# Fitting a nanobody to a PBECR4 domain

How can a binder cover a surface that mixes charge with hydrocarbon? Our site, on a PBECR4 domain-containing protein from Lactobacillaceae, sets arginines and lysines among small polar groups and nonpolar side chains. Burying nonpolar surface is generally favorable, but a polar group stripped of water needs a new partner.

Target sequence: MAYRINNLNDVDYLKILQDYRQNFAGKVAVITTNYKKLCSFKVSFSEQNLPHLMGWQKVIGKNSSATNIIRLIDNNEFTLANTRKNSEFFRIKDRLLNYNFLHDIFYGKLTNVCIMTSDMKPNKLKLDIVFYHPKDKQRIIVLGLRKRKNTPYFVPTTLHVEKIKNNPYLSRRKTSIKSFKWI

Starting nanobody: QVQLQESGGGLVQPGGSLRLSCAASGDFSSVDAVGWYRQAPGHQRELVAVKLEGGIADYTESVKGRFTISRDNARKMVYLQMNSLKPEDTAVYYCNAVNFFGPDGDPDGYDYWGQGTQVTVSS

Numbering runs sequentially along each chain and follows no antibody scheme. All structures and outcomes here are computational predictions about the interface, not measurements. Each candidate carries one nanobody mutation and is compared with the current lead, the best design up to that point.

## 1. Aspartate 104 to asparagine

Against the starting design, mutating aspartate 104 to asparagine likely wins on binding. In CDR3, Asp104 hydrogen-bonds to the target's Ser64, whereas Asn104 only brushes the target's Gln57 and Asn63. The contacts do not explain the gain, though a neutral amide may cost less to desolvate than a carboxylate. This candidate becomes the current lead.

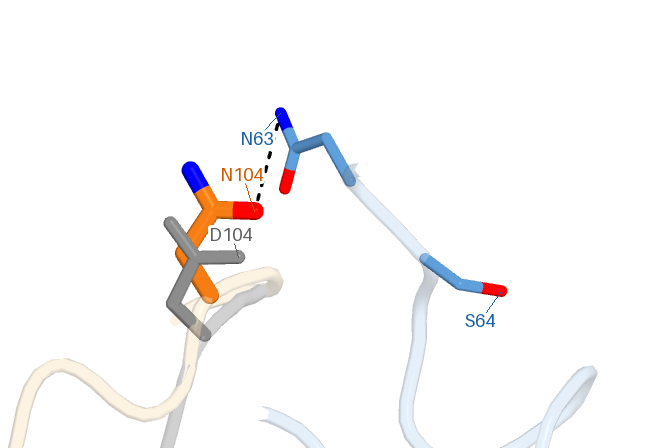
Aspartate 104 to asparagine near the target's Asn63 and Ser64, with the old side chain gray, the new one orange and target residues blue. These views use one predicted model apiece and draw its polar contacts as dashes; a bond that most other predictions lack is treated as absent in the text.

## 2. Isoleucine 56 to glycine

For isoleucine 56 to glycine, predicted binding is far lower. Ile56, in CDR2, rests against the target's Lys27, Val28 and Ile183. With glycine, no reliable complex emerges. Removing the side chain probably leaves this nonpolar patch uncovered and loosens the loop.

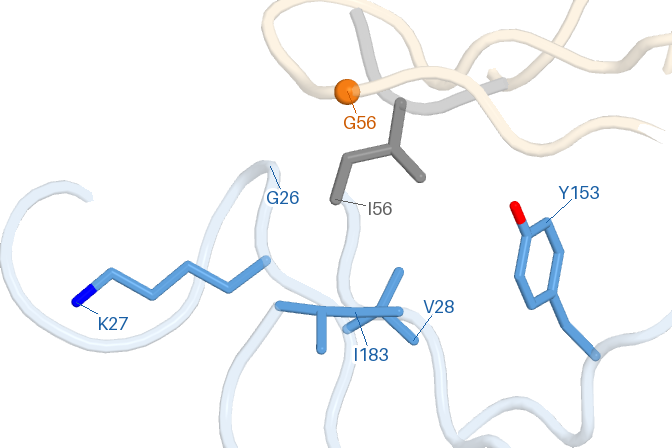
Isoleucine 56 to glycine, with the target's Lys27, Val28 and Ile183.

## 3. Asparagine 99 to leucine

The asparagine 99 to leucine variant is predicted to engage the target much less strongly than the current lead. Asn99, in CDR3, hydrogen-bonds through its backbone to the target's Arg148, while the variant cannot be placed with confidence. Leucine has the same backbone groups, so that bond alone explains little. The asparagine side chain may help shape the loop.

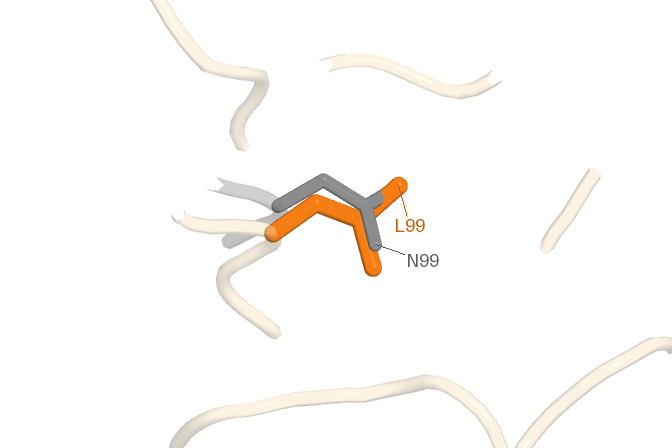
Asparagine 99 to leucine, with no target residue near enough to be drawn.

## 4. Aspartate 58 to serine

Against the current lead, aspartate 58 to serine likely loses on binding by a wide margin. Asp58, in CDR2, forms a salt bridge with the target's Lys42 and a hydrogen bond to its Tyr153. The serine variant has no dependable binding geometry. Shorter and uncharged, serine presumably cannot replace a carboxylate that serves both partners.

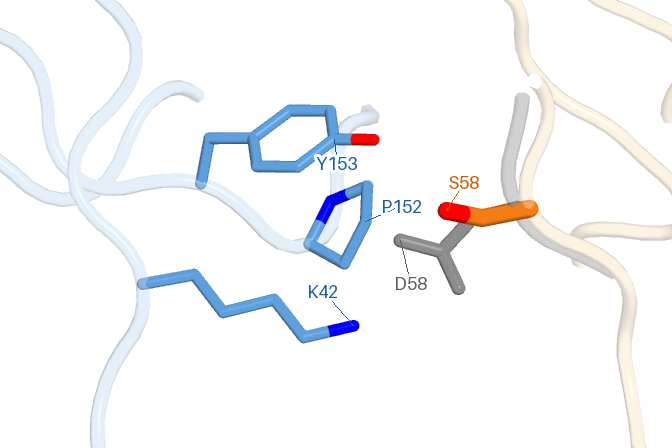
Aspartate 58 to serine, superimposed beside the target's Lys42, Pro152 and Tyr153.

## 5. Glycine 105 to proline

For glycine 105 to proline, computed binding falls sharply. The backbone of Gly105, in CDR3, hydrogen-bonds to the target's His52. With proline, the placement of the nanobody becomes uncertain. Glycine allows the widest range of backbone angles and proline the narrowest, so the loop may no longer turn as it needs to.

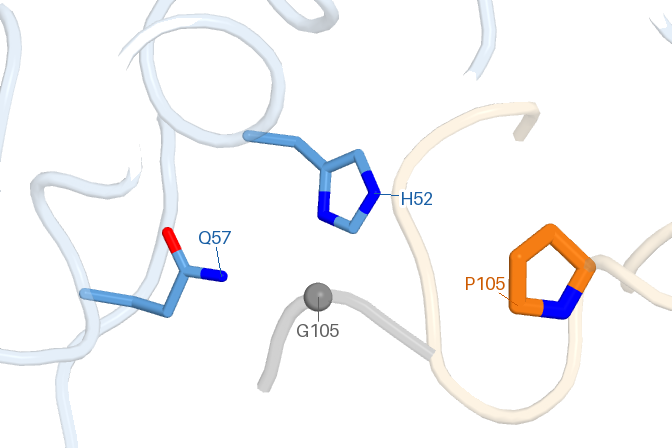
Glycine 105 to proline, superimposed beside the target's His52 and Gln57.

## 6. Glycine 105 to threonine

The glycine 105 to threonine variant is expected to bind much less strongly than the current lead. Again, a glycine bonded to the target's His52 gives way to a model with no trustworthy arrangement. Threonine retains the backbone NH that proline lacks, but branches close to the main chain. Restricted flexibility or crowding could account for both results.

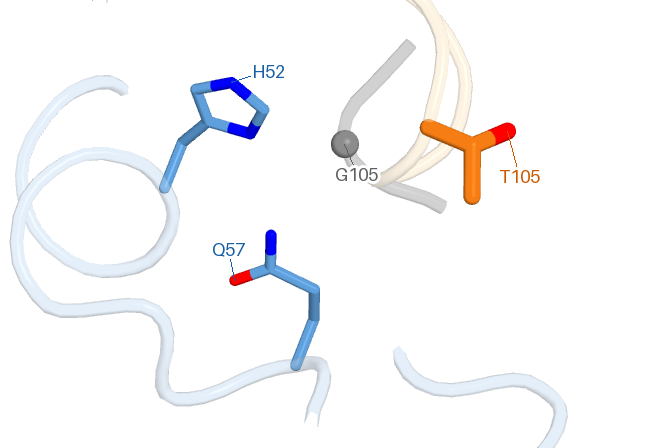
Glycine 105 to threonine, with the target's His52 and Gln57.

## 7. Proline 107 to leucine

Against the current lead, proline 107 to leucine likely wins on binding. Pro107, in CDR3, lies against the target's Arg146 and hydrogen-bonds to it through the backbone. Leu107 keeps that bond and packs against the target's Thr157, while the nanobody's Gly105 loses its bond to the target's His52. The longer nonpolar side chain plausibly fills this space well enough to offset the loss. Leu107 joins Asn104 in the current lead.

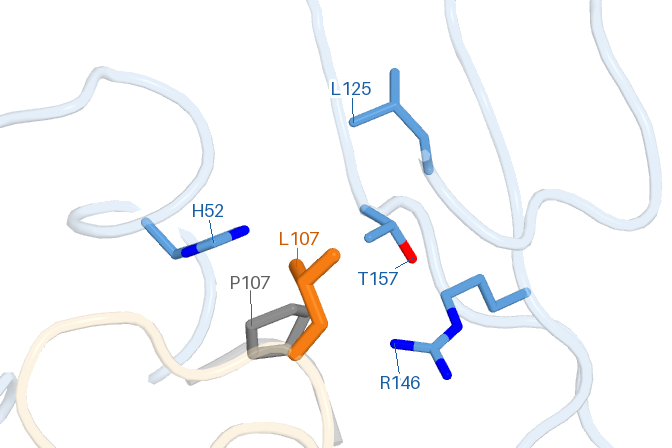
Proline 107 to leucine, with the target's His52, Leu125, Arg146 and Thr157.

## 8. Phenylalanine 101 to glutamine

For phenylalanine 101 to glutamine, modelled binding is much lower. Phe101, in CDR3, nestles among the target's Asn49, His52, Val155 and Thr157. Gln101 still touches His52 and hydrogen-bonds to Asn49 and the backbone of Thr157.

Elsewhere, the nanobody's Gly109 gains a backbone bond to the target's Arg148, but Leu107 loses its bond to the target's Arg146. Asn104, which in the current lead reaches the target's Ser64, loses that bond too. New hydrogen bonds apparently cannot make up for a broad, well-seated ring.

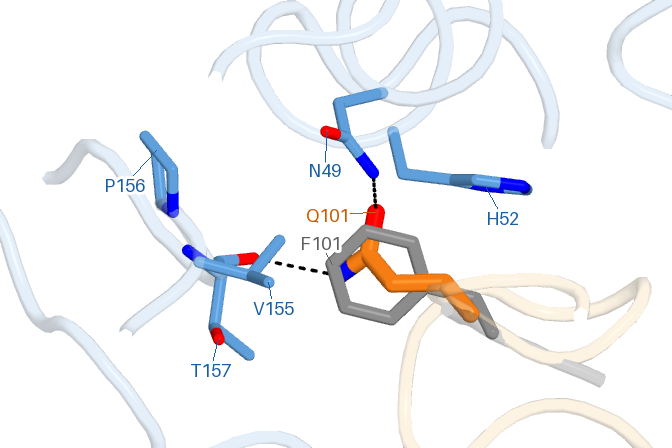
Phenylalanine 101 to glutamine, with the target's Asn49, His52, Val155 and Thr157.

## 9. Leucine 52 to glutamine

The leucine 52 to glutamine variant is predicted to engage the target far less strongly than the current lead. Leu52, in CDR2, covers the target's Gly26, Ser44 and Tyr153. The variant docks differently, with Gln52 just grazing the target's Phe90 and Asp94. An amide seems a poor substitute for hydrocarbon at the original site.

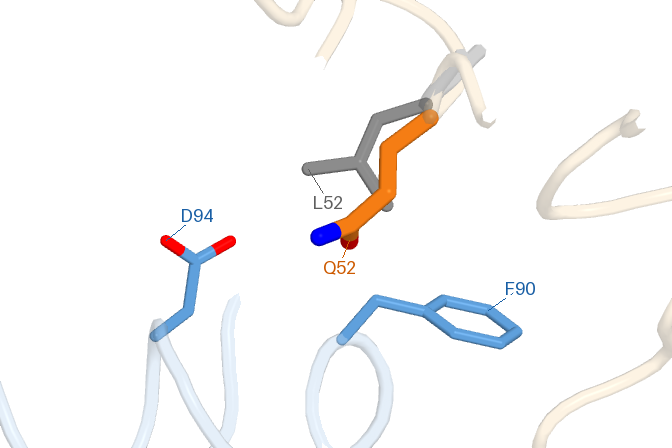
Leucine 52 to glutamine, superimposed near the target's Phe90 and Asp94.

## 10. Leucine 107 to glutamine

Against the current lead, leucine 107 to glutamine likely loses on binding. Leucine's packing on the target's Thr157 and its backbone bond to Arg146 dwindle to a glancing contact with that arginine. The nanobody's Gly105 regains its bond to the target's His52, while Asn104 loses its bond to the target's Ser64. Glutamine is similar to leucine in size, which suggests that nonpolar character matters here.

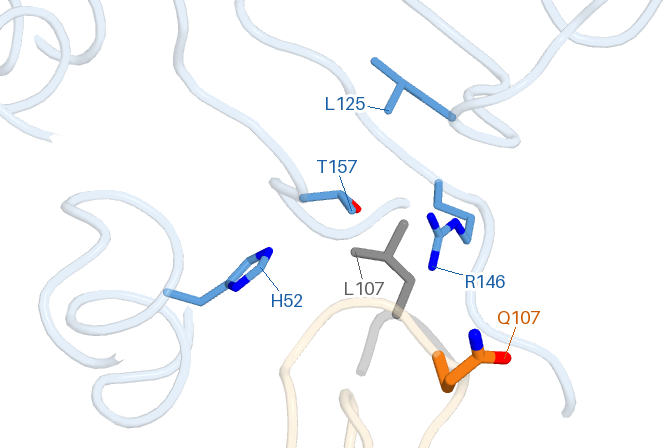
Leucine 107 to glutamine, with the target's His52, Leu125, Arg146 and Thr157.

## 11. Leucine 107 to alanine

For leucine 107 to alanine, predicted binding drops steeply. Ala107 keeps the backbone bond to the target's Arg146, and the nanobody's Gly105 again bonds to the target's His52, but the packing on Thr157 disappears. Taken together, proline, glutamine and alanine suggest that this position benefits from both reach and hydrophobicity.

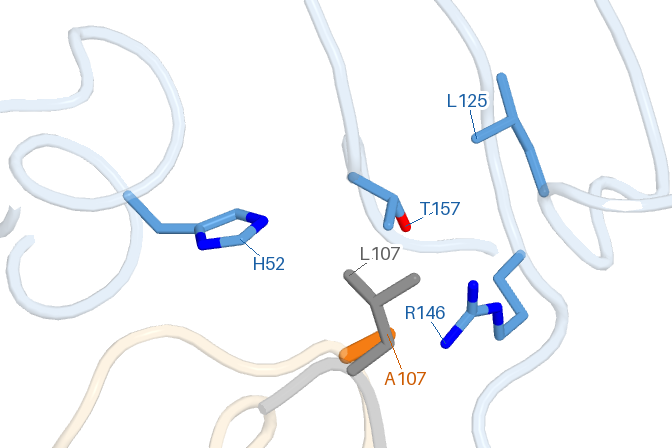
Leucine 107 to alanine, with the target's His52, Leu125, Arg146 and Thr157.

## 12. Glycine 109 to threonine

The glycine 109 to threonine variant is computed to bind much less strongly than the current lead. Gly109, in CDR3, makes only faint contact with the target's Arg148, yet threonine leaves the complex without a convincing model. A residue with little contact can still matter, perhaps because it lets the loop bend or pass close to the target.

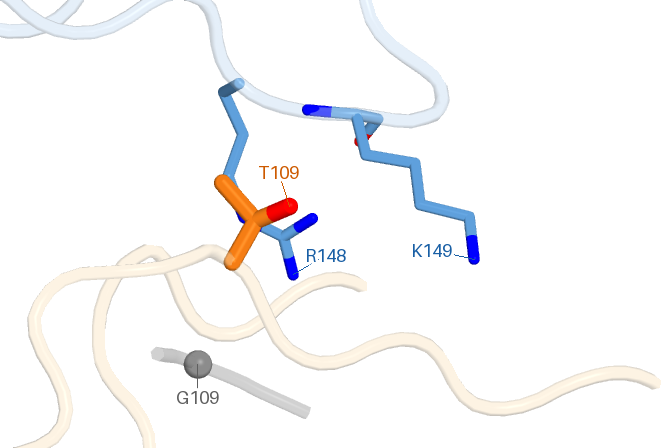
Glycine 109 to threonine, superimposed beside the target's Arg148 and Lys149.

## 13. Glycine 109 to tryptophan

Against the current lead, glycine 109 to tryptophan likely loses heavily on binding. An indole can in principle stack on an arginine, but replacing the glycine beside the target's Arg148 yields no credible docking. Since two very different side chains fare alike, the simplest inference is that this position needs glycine's small size or flexibility.

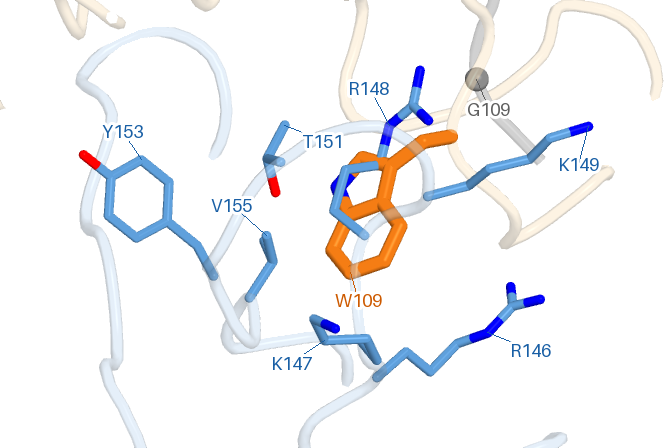
Glycine 109 to tryptophan, superimposed near the target's Arg146, Arg148, Lys149 and Tyr153.

## 14. Glycine 55 to histidine

For glycine 55 to histidine, expected binding is far lower. Gly55, in CDR2, only skims the target's Gly26, and the histidine variant has no well-defined position on the target. So light a contact does not explain the loss. Histidine may distort the turn that presents the nanobody's Leu52 and Ile56.

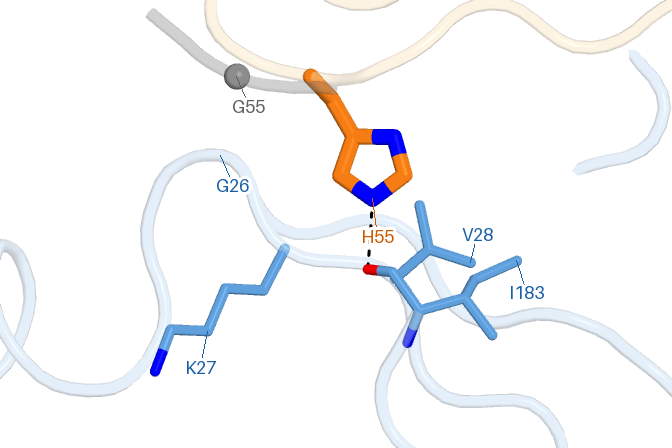
Glycine 55 to histidine, with the target's Gly26, Lys27, Val28 and Ile183.

## 15. Glycine 105 to aspartate

The glycine 105 to aspartate variant is predicted to engage the target less strongly than the current lead. In this lead, Gly105 sits at the fringe of the target's His52 and Gln57. Asp105 packs against and hydrogen-bonds to Gln57 and forms a salt bridge with the target's Lys58. The nanobody's Leu107 also gains packing on the target's Arg146.

More contacts need not mean a better design. Desolvation and lost backbone freedom may outweigh them, and the latter would fit the proline and threonine results too.

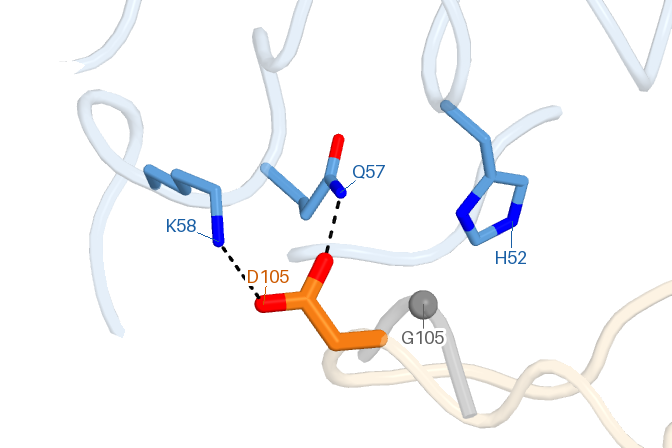
Glycine 105 to aspartate, with the target's His52, Gln57 and Lys58.

## 16. Valine 50 to isoleucine

Against the current lead, valine 50 to isoleucine likely wins on binding. Val50, in CDR2, rests on the target's Pro152 and Tyr153, and Ile50 extends that contact to Thr151. The extra carbon probably improves the fit against this target loop, even though the nanobody's Asn104 loses its bond to the target's Ser64. Ile50 is carried forward.

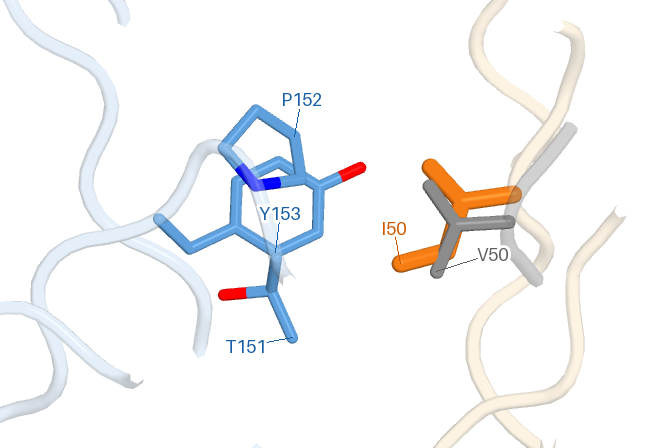
Valine 50 to isoleucine, with the target's Thr151, Pro152 and Tyr153.

## 17. Tyrosine 110 to glutamine

For tyrosine 110 to glutamine, predicted binding is roughly steady. Both residues at this CDR3 position hydrogen-bond to the target's Arg148 through the backbone, which may be why the ring is dispensable. The nanobody's Asp111 loses a salt bridge to the target's Lys149, with little apparent net cost. The current lead keeps Tyr110.

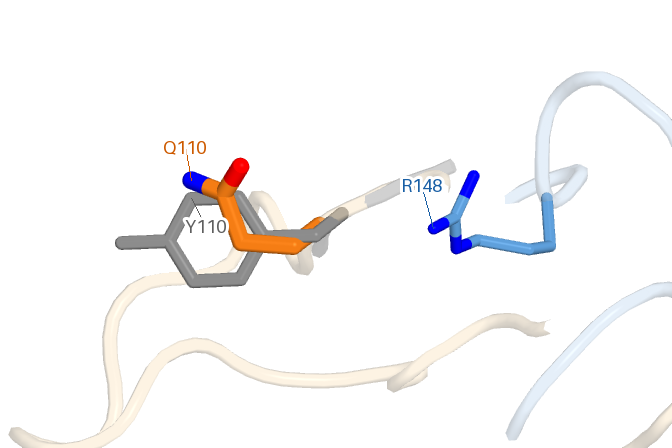
Tyrosine 110 to glutamine, with the target's Arg148.

## 18. Isoleucine 56 to valine

The isoleucine 56 to valine variant is predicted to engage the target more strongly than the current lead, and takes its place. Both residues pack against the target's Val28 and Ile183 and make a backbone-to-backbone hydrogen bond with its Gly26. These unchanged contacts leave the gain unexplained. Valine may fit more comfortably while preserving the nonpolar cover that glycine removes.

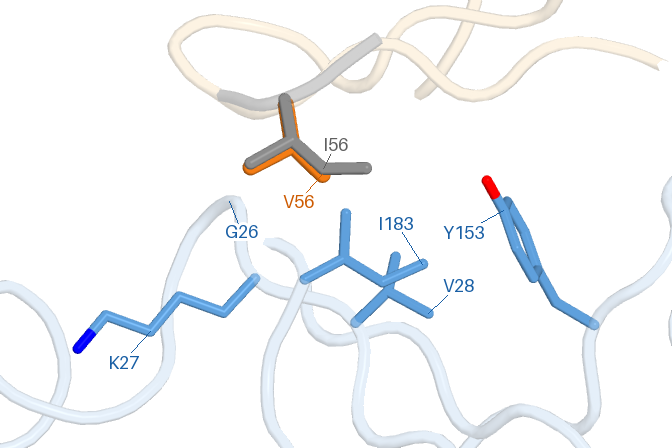
Isoleucine 56 to valine, with the target's Gly26, Val28 and Ile183.

## The resulting design

The best design combines valine 50 to isoleucine, isoleucine 56 to valine, aspartate 104 to asparagine and proline 107 to leucine. Its interface is modelled with confidence, and its predicted binding is far better than that of the starting nanobody.

Final sequence: QVQLQESGGGLVQPGGSLRLSCAASGDFSSVDAVGWYRQAPGHQRELVAIKLEGGVADYTESVKGRFTISRDNARKMVYLQMNSLKPEDTAVYYCNAVNFFGPNGDLDGYDYWGQGTQVTVSS

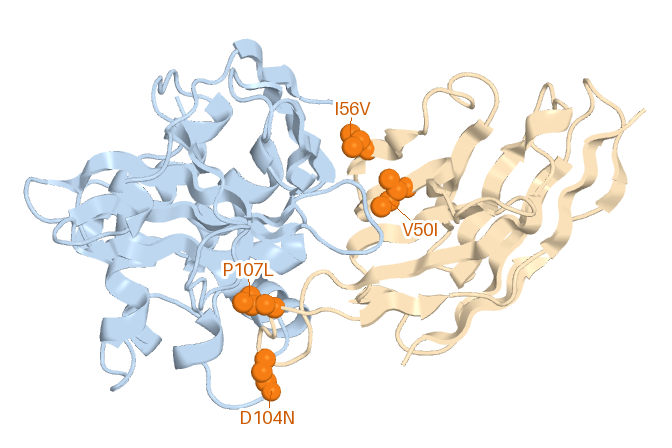
The final complex, with the target pale blue, the nanobody pale orange and the mutated side chains as orange spheres.

## What this target wants from a binder

The predictions favor well-fitted nonpolar side chains. In CDR2, these are Ile50 against the target's Thr151, Pro152 and Tyr153, Leu52 by its Gly26 and Ser44, and Val56 on its Val28 and Ile183. In CDR3, they are Phe101 among the target's Asn49, His52, Val155 and Thr157, and Leu107 against its Arg146 and Thr157.

Charge is favored selectively. The nanobody's Asp58 pairs with the target's Lys42, whereas neutral asparagine is preferred to aspartate at position 104. The nanobody's Asn99 and Tyr110 bond to the target's Arg148 through their backbones, but only Tyr110 tolerates the replacement tried.

Other modelled contacts are untested by mutation. The nanobody's Val98, Phe100 and Asp111 surround the target's Arg148, Asp32 meets the target's Ser46, and framework residues Tyr37, Leu47 and Trp113 meet the target's loop at Asn150 and Pro152.

Finally, the predictions favor keeping the nanobody's glycines at 55, 105 and 109. They argue against stripping the side chains at 56 and 107, and against trading nonpolar packing at 52, 101 or 107 for a polar amide, even one that makes new hydrogen bonds.